Side-chain edits in a nanobody designed against an XRE-family regulator

The target is a DNA-binding transcriptional regulator with an XRE-family helix-turn-helix domain, from Bittarella massiliensis.

Target sequence: MDRFKRVAVQFGLRLRLAREARGLTQEKMAELCGISPRHYHNLENGHTNPSLATALRISSQLGFSLDSLREEVM

Starting nanobody, numbered sequentially along the chain: QVQLVESGGGLVQAGGSLRLSCAVSGRTSNIAYMGWFRQAPGKEREFVATILLSDDSTLYADSVKGRFTISRDTAKNMVFLQMNSLKIEDTALYYCAVVRLVYDSSGYYLGFKTYWGQGTQVTVSS

The two are predicted to dock like this:
Amino acid sequence: MDRFKRVAVQFGLRLRLAREARGLTQEKMAELCGISPRHYHNLENGHTNPSLATALRISSQLGFSLDSLREEVM
Amino acid sequence: QVQLVESGGGLVQAGGSLRLSCAVSGRTSNIAYMGWFRQAPGKEREFVATILLSDDSTLYADSVKGRFTISRDTAKNMVFLQMNSLKIEDTALYYCAVVRLVYDSSGYYLGFKTYWGQGTQVTVSS
């Protein structure tokens, strides 16, 4: 699996953890993140990478560090 | 494919402590995180704590922060929950959970799969 797919999977993992901690559905989490439910679903399931701006905004909003994903790009 | 066996539950007085353990066996490759959830009678299962295997970062439900500590033994595929300052509202069936990354035979990523134990009962009395 290439580095882009590994990053997408790990970002999705962080979204899932944040959603589970809040007890939210994907639909409610998408609303919280300010993105469509379909886009949220694709991100959480690792099917697409976020843009840099989206990653920075969402990770800051949800309180997780993008640095935790660094090993996947190295 | 993955077997999870919880232990350490029981009856304890409010203010007391318990330590839950979960032994994970079977297909343990590609585990992304391990955690604990709980379910009180008539309620939905709720998140308690998780530990991410890649960097050991932890996450806690607000209701347990400062009282519960999740940890793991990397050599033994075990996860633990140290529960201190227990309250009556902590009474629940506690489930160990493991989330694995799943791939098909070609290496195509299919998503996450969650495996659950049978649970261990924690009962806190006044």

All structures and effects on binding described here are computed from predicted complexes rather than measured.

1. The first trial changes the binder's tyrosine 33 to lysine in CDR1 and tyrosine 103 to leucine in CDR3. Tyr33 packs against target Leu13 and Leu17 and hydrogen-bonds to Arg16 and Glu20, while Tyr103 touches target Met1. Following these edits, the binder is predicted to bind far less tightly than the starting design, which remains the current lead. No reliable pose emerges. A charge beside the target's leucines may be costly, although either edit could be responsible.

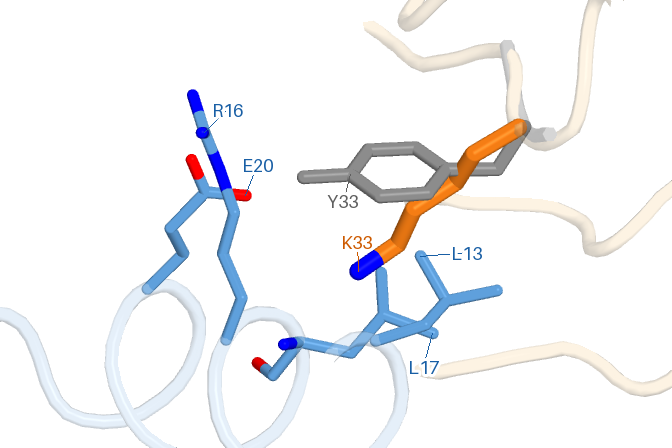
Tyrosine 33 to lysine, laid onto the earlier pose near target Leu13, Arg16, Leu17 and Glu20, with the old side chain gray, the new one orange and target residues blue. Throughout, dashed lines are the polar contacts of just the one model drawn; some don't hold up in repeat predictions, and the text doesn't count them.

2. Tyrosine 33 to glutamate is paired with leucine 101 to glycine, in CDR3, where the leucine rests on target Val9. In the prediction, this variant binds much more loosely, and its placement is uncertain. Glutamate would bring a charge close to the target's leucines and its like-charged Glu20, while glycine has no side chain to cover Val9.

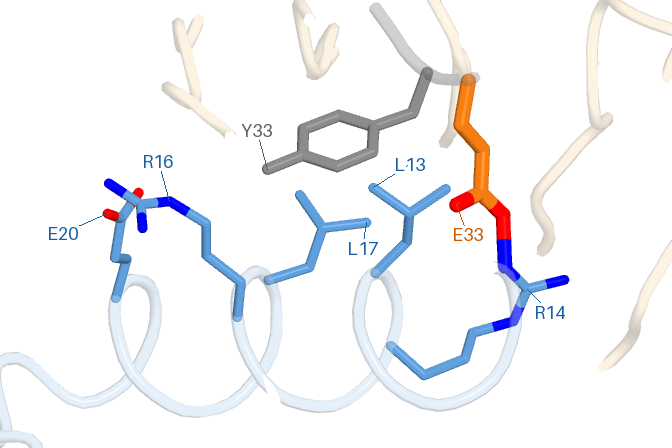
Tyrosine 33 to glutamate, with target Leu13, Arg14, Arg16, Leu17 and Glu20.

3. This trial changes leucine 59 to proline in CDR2 and tyrosine 109 to arginine in CDR3. Leu59 lies against target Leu17 and Ala21, and Tyr109 against target Val9. The computed outcome is negative for binding, with no trustworthy pose. Proline may distort the local backbone, and arginine is probably a poor partner for valine.

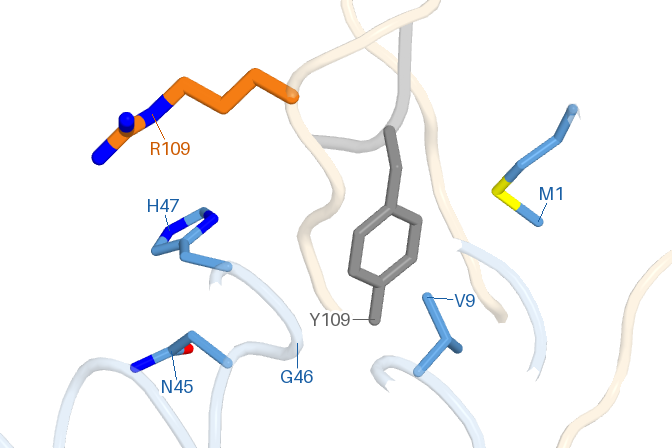
Tyrosine 109 to arginine, laid onto the earlier pose near target Met1, Val9, Asn45, Gly46 and His47.

4. Threonine 50 to alanine alters a CDR2 residue touching target Leu17, and threonine 114 to isoleucine alters a CDR3 residue hydrogen-bonded to target Arg16. The edits are expected to leave the complex about as stable as before, and are not kept. Both new side chains only graze their partners, but binder Phe37, Leu52 and Tyr109 gain contacts with target Glu20, Leu17 and Met1, respectively, which may compensate.

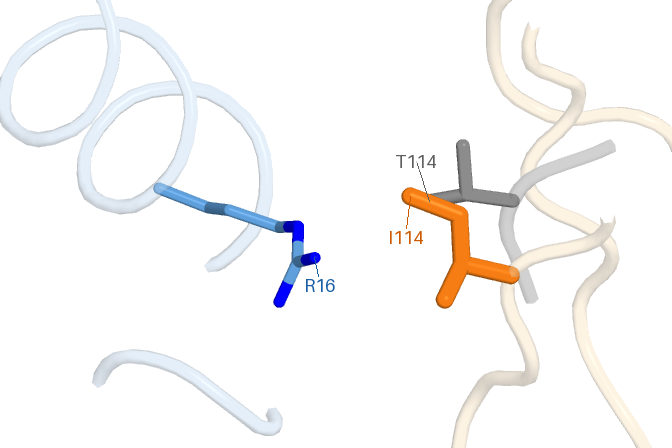
Threonine 114 to isoleucine, with target Arg16.

5. Here the edits are tyrosine 33 to arginine, at the site over target Leu13 and Leu17, and leucine 52 to arginine, at a CDR2 site against target Arg14. With the current lead as the baseline, they lower predicted affinity sharply. The binder finds no convincing position, plausibly because two positive charges now face a greasy patch flanked by the target's own arginines.

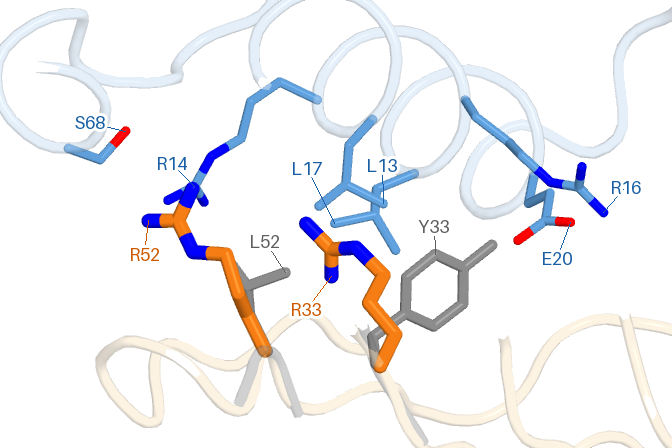
Tyrosine 33 to arginine and leucine 52 to arginine, laid onto the earlier pose near target Leu13, Arg14, Arg16, Leu17 and Glu20.

6. Tyrosine 33 to isoleucine accompanies leucine 101 to glycine, again altering the contacts with the target's leucines and Val9. The resulting binder is predicted to bind less tightly, and its pose is unresolved. The loss is smaller than in trial 2, which differs only at position 33, suggesting that an uncharged side chain is better tolerated there than glutamate.

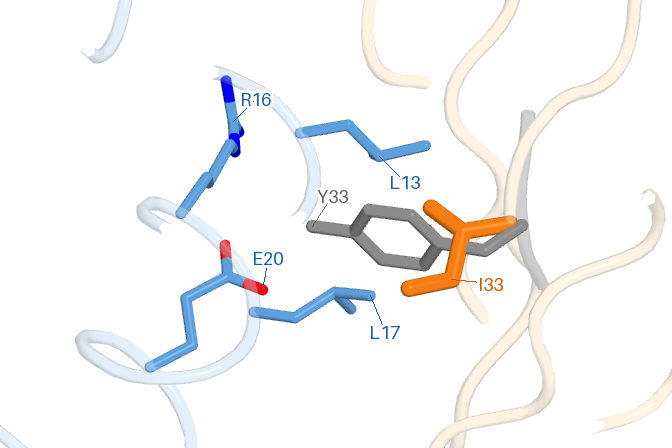
Tyrosine 33 to isoleucine, laid onto the earlier pose near target Leu13, Arg16, Leu17 and Glu20.

7. Two CDR2 edits are combined, aspartate 55 to glutamate and leucine 59 to arginine. Asp55 forms a salt bridge with target Arg14, and Leu59 covers target Leu17 and Ala21. Modelled binding is looser, with no dependable pose. Since glutamate preserves the charge, arginine on a nonpolar surface is the likelier cause, though the longer acid may also fit poorly.

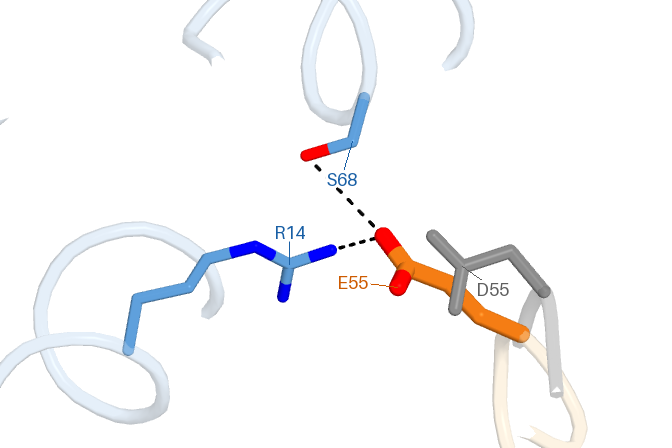
Aspartate 55 to glutamate, with target Arg14 and Ser68.

8. Tyrosine 33 to lysine returns, now with tyrosine 109 to glutamine, replacing the rings that lie on the target's leucines and on its Val9. The computed effect on binding is strongly negative, and the binder cannot be placed reliably. Every variant so far with a charge at position 33 has fared very poorly, although each carries a second edit.

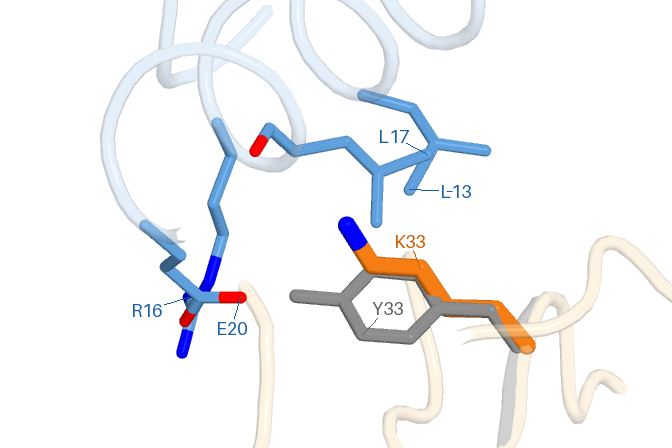
Tyrosine 33 to lysine, laid onto the earlier pose near target Leu13, Arg16, Leu17 and Glu20.

9. This trial changes serine 57 to tyrosine in CDR2 and phenylalanine 112 to leucine in CDR3. Ser57 only brushes target Arg14, whereas Phe112 lies against target Arg16. The pair is expected to strengthen the complex and becomes the current lead. Tyr57 packs on target Arg14 and Leu17, and Leu112 reaches target Leu13. Binder Tyr109 also gains contact with target Gly46 and a hydrogen bond to the backbone of Asn45. Fuller coverage of the target's leucines may explain the gain, to which either edit could contribute.

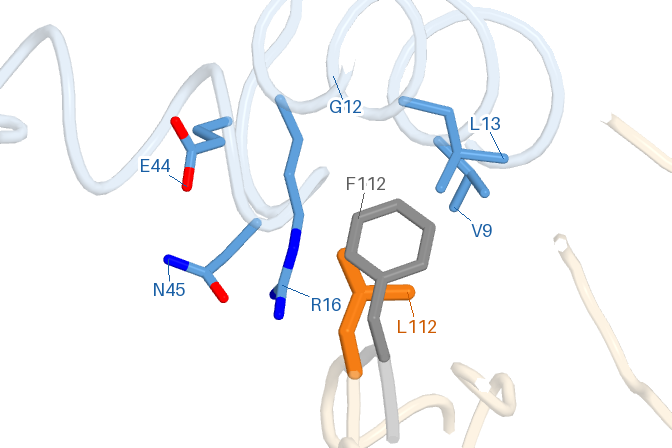
Phenylalanine 112 to leucine, with target Val9, Gly12, Leu13, Arg16, Glu44 and Asn45.

10. Tyrosine 57 to serine is combined with tyrosine 109 to alanine. Tyr57 covers target Arg14 and Leu17, while Tyr109 touches target Val9, Gly46 and His47 and bonds to the Asn45 backbone. Relative to the current lead, predicted affinity falls steeply, and no credible pose remains. Alanine cannot span the target's helix and loop as tyrosine does, but its effect is not separated from that of the serine.

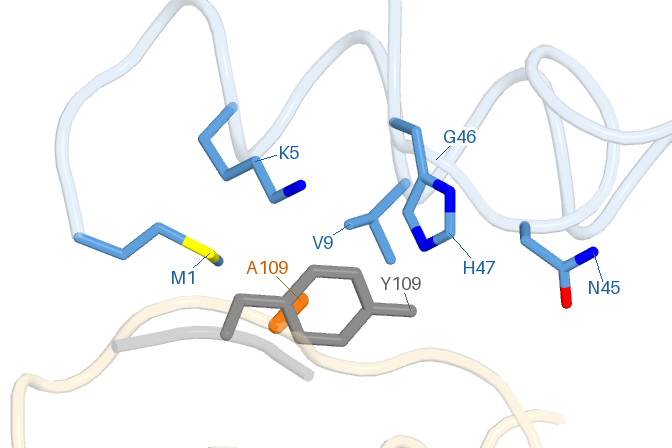
Tyrosine 109 to alanine, with target Met1, Lys5, Val9, Asn45, Gly46 and His47.

11. Alanine 32 to glycine, in CDR1, is paired with leucine 52 to phenylalanine. In the current lead, both original residues touch target Leu13. Following the edits, the binder is predicted to bind more tightly, and it takes over as the current lead. Gly32 scarcely meets Leu13, but Phe52 spreads across target Leu13, Arg14 and Leu17. Binder Val99 and framework Phe47 gain contacts with target Leu13 and Leu17, respectively, while binder Tyr33 lets go of target Arg16. The broad ring probably suits this nonpolar surface, perhaps with glycine making room.

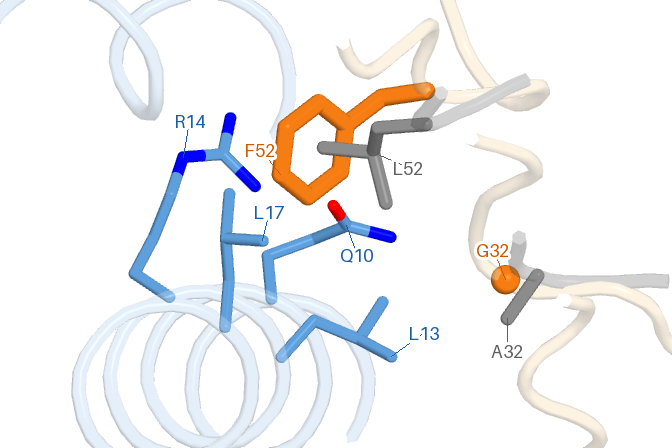
Leucine 52 to phenylalanine and alanine 32 to glycine, with target Gln10, Leu13, Arg14 and Leu17.

12. The edits are tyrosine 33 to histidine and leucine 112 to isoleucine. Tyr33 covers both target leucines and hydrogen-bonds to Glu20 and the Leu17 backbone. Leu112 touches target Leu13 and Arg16, and its backbone bonds to Asn45. This variant binds more loosely in the model, and the pose shifts. His33 keeps the packing without the hydrogen bonds, Ile112 retains only Arg16, and binder Tyr109 loses its bond to target Asn45. Isoleucine's branching near the backbone may hinder the reach to Leu13.

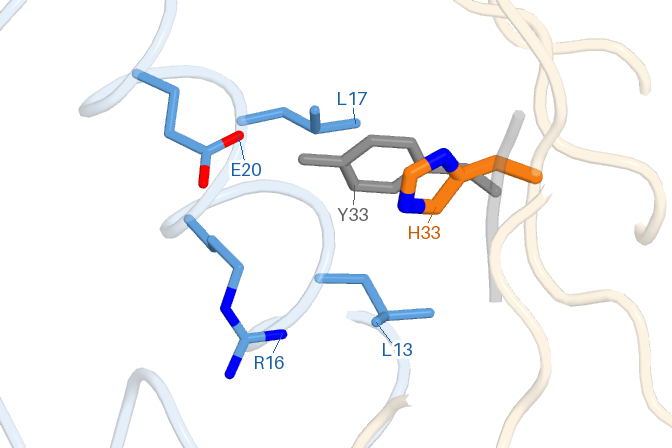
Tyrosine 33 to histidine, with target Leu13, Arg16, Leu17 and Glu20.

13. Aspartate 55 to leucine is joined by leucine 112 to aspartate. Asp55 now sits near the like-charged target Glu71, and Leu112 rests on target Leu13 and Arg16. The computed result is strongly unfavorable for binding, leaving no reliable pose. Any relief of repulsion is apparently outweighed, perhaps by placing a charge against Leu13 or by forfeiting the option of a salt bridge to target Arg14.

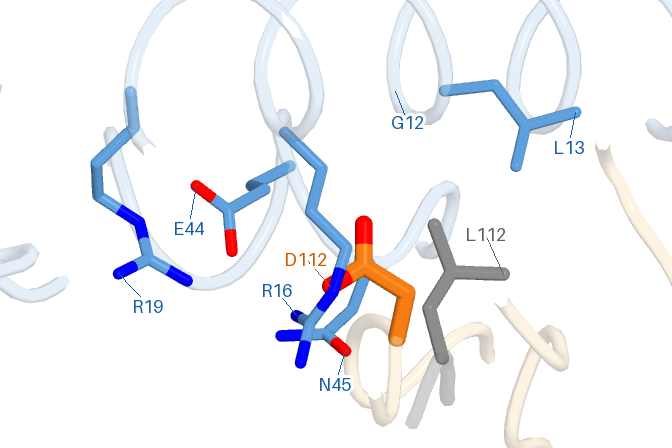
Leucine 112 to aspartate, laid onto the earlier pose near target Gly12, Leu13, Arg16, Arg19, Glu44 and Asn45.

14. Phenylalanine 52 to leucine and leucine 112 to phenylalanine restore the starting residues at two sites that both touch target Leu13. This exchange is expected to weaken the complex greatly. Leu52 keeps target Arg14 and Leu17, and Phe112 keeps target Arg16, but neither reaches Leu13, and binder Val99 loses it too. The salt bridge from binder Asp55 to target Arg14 returns without rescuing the design, which suggests that covering Leu13 matters more.

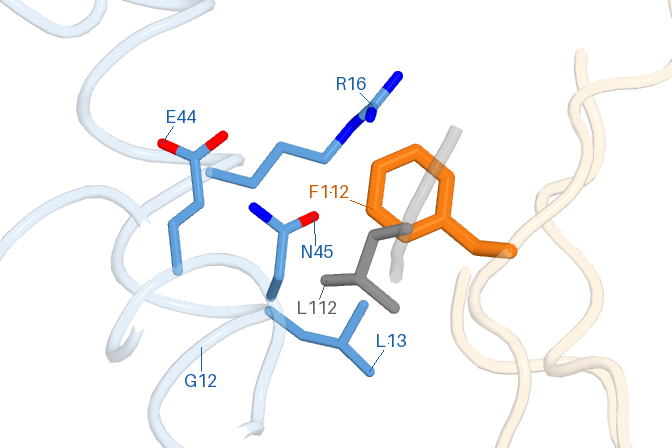
Leucine 112 to phenylalanine, with target Gly12, Leu13, Arg16, Glu44 and Asn45.

15. Tyrosine 33 to asparagine is combined with tyrosine 57 to serine. Tyr33 holds the target's leucines and Glu20, while Tyr57 now leans on target Ser68. Against the current lead, the edits raise predicted affinity greatly, and both are carried forward. Asn33 touches only target Leu13, but binder Ser54, Asp55 and Ser57 converge on target Arg14 with hydrogen bonds and a salt bridge, and binder Phe47 regains target Glu20. Removing two bulky rings may let CDR2 settle around Arg14, though neither edit is isolated. Because Ser57 is tolerated here, Ala109 becomes the likelier cause of the loss in trial 10.

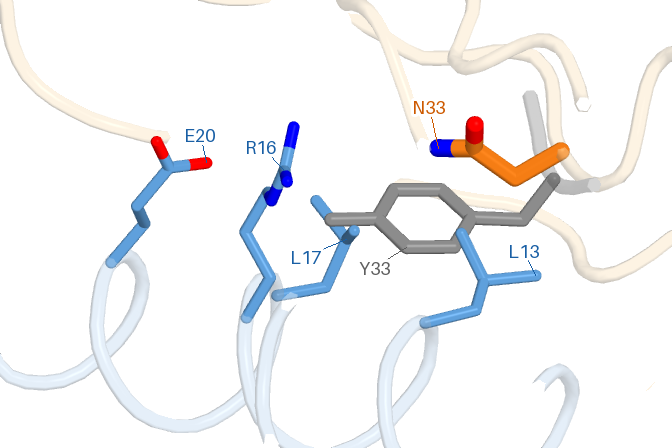
Tyrosine 33 to asparagine, with target Leu13, Arg16, Leu17 and Glu20.

16. Threonine 50 to phenylalanine and leucine 59 to phenylalanine alter two residues on target Leu17, the second of which also touches target Ala21. With these edits, the binder is predicted to bind far less tightly. Both rings meet Leu17, but Phe59 misses Ala21, and binder Asn33, Phe47 and Ser54 lose target Leu13, Glu20 and Arg14, respectively. The added bulk probably crowds Leu17 and displaces neighboring contacts.

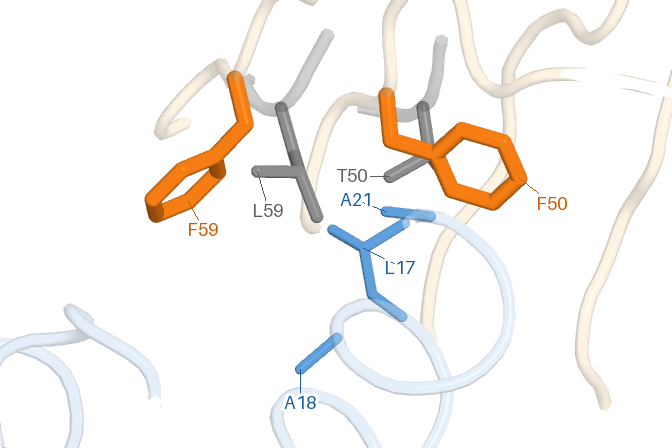
Leucine 59 to phenylalanine and threonine 50 to phenylalanine, with target Leu17, Ala18 and Ala21.

17. Aspartate 55 to isoleucine and leucine 101 to phenylalanine replace the residues that form the salt bridge with target Arg14 and pack on target Val9. Modelled binding is much looser. Phe101 keeps Val9 and adds target Leu13, but Ile55 lies against target Ser68 and Glu71, and binder Ser54 and Ser57 both release Arg14. The loss of this polar cluster is the likeliest explanation, although the larger ring may contribute.

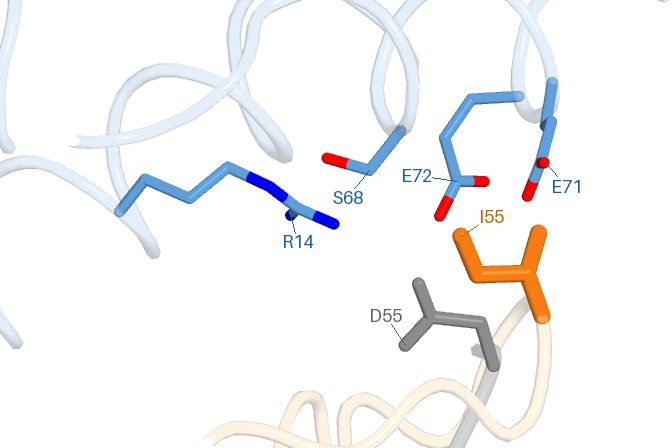
Aspartate 55 to isoleucine, with target Arg14, Ser68, Glu71 and Glu72.

The best design overall comes from trial 15, with a confidently modelled interface and far stronger predicted binding than the start. It carries alanine 32 to glycine, tyrosine 33 to asparagine, leucine 52 to phenylalanine and phenylalanine 112 to leucine, with position 57 back to serine.

Final sequence: QVQLVESGGGLVQAGGSLRLSCAVSGRTSNIGNMGWFRQAPGKEREFVATIFLSDDSTLYADSVKGRFTISRDTAKNMVFLQMNSLKIEDTALYYCAVVRLVYDSSGYYLGLKTYWGQGTQVTVSS

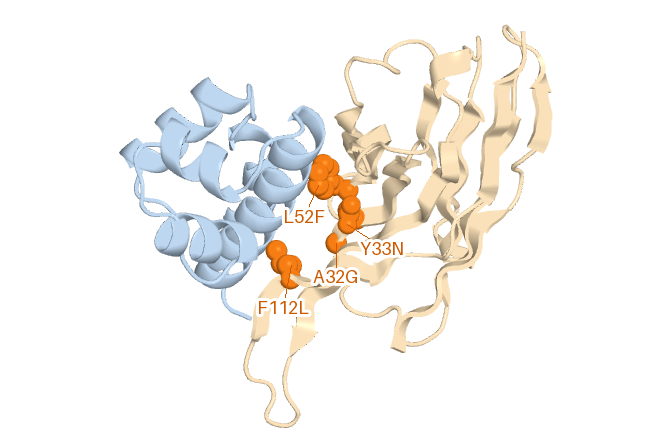
The final complex, with the target pale blue, the binder pale orange and side chains that differ from the start as orange spheres.

The predictions favor a binder that closely covers the target's nonpolar stripe of Val9, Leu13, Leu17 and Ala21. Binder Phe52 and Leu112, supported by Val99, cover Leu13. Moderately sized side chains at binder positions 50 and 59 join framework Phe47 over Leu17, and Leu101 rests on Val9. Position 33 fares best as a small, neutral asparagine, in combination with Ser57. At the edges, the predictions favor binder Asp55 and the small hydroxyl side chains of Ser54 and Ser57 around target Arg14, and Tyr109 bridging target Val9 and the loop from Asn45 to His47. They disfavor charges at binder positions 33, 52, 59 and 112, paired aromatic rings at 50 and 59, and the loss of Asp55 or Tyr109, although each of these preferences is inferred from edits made in pairs.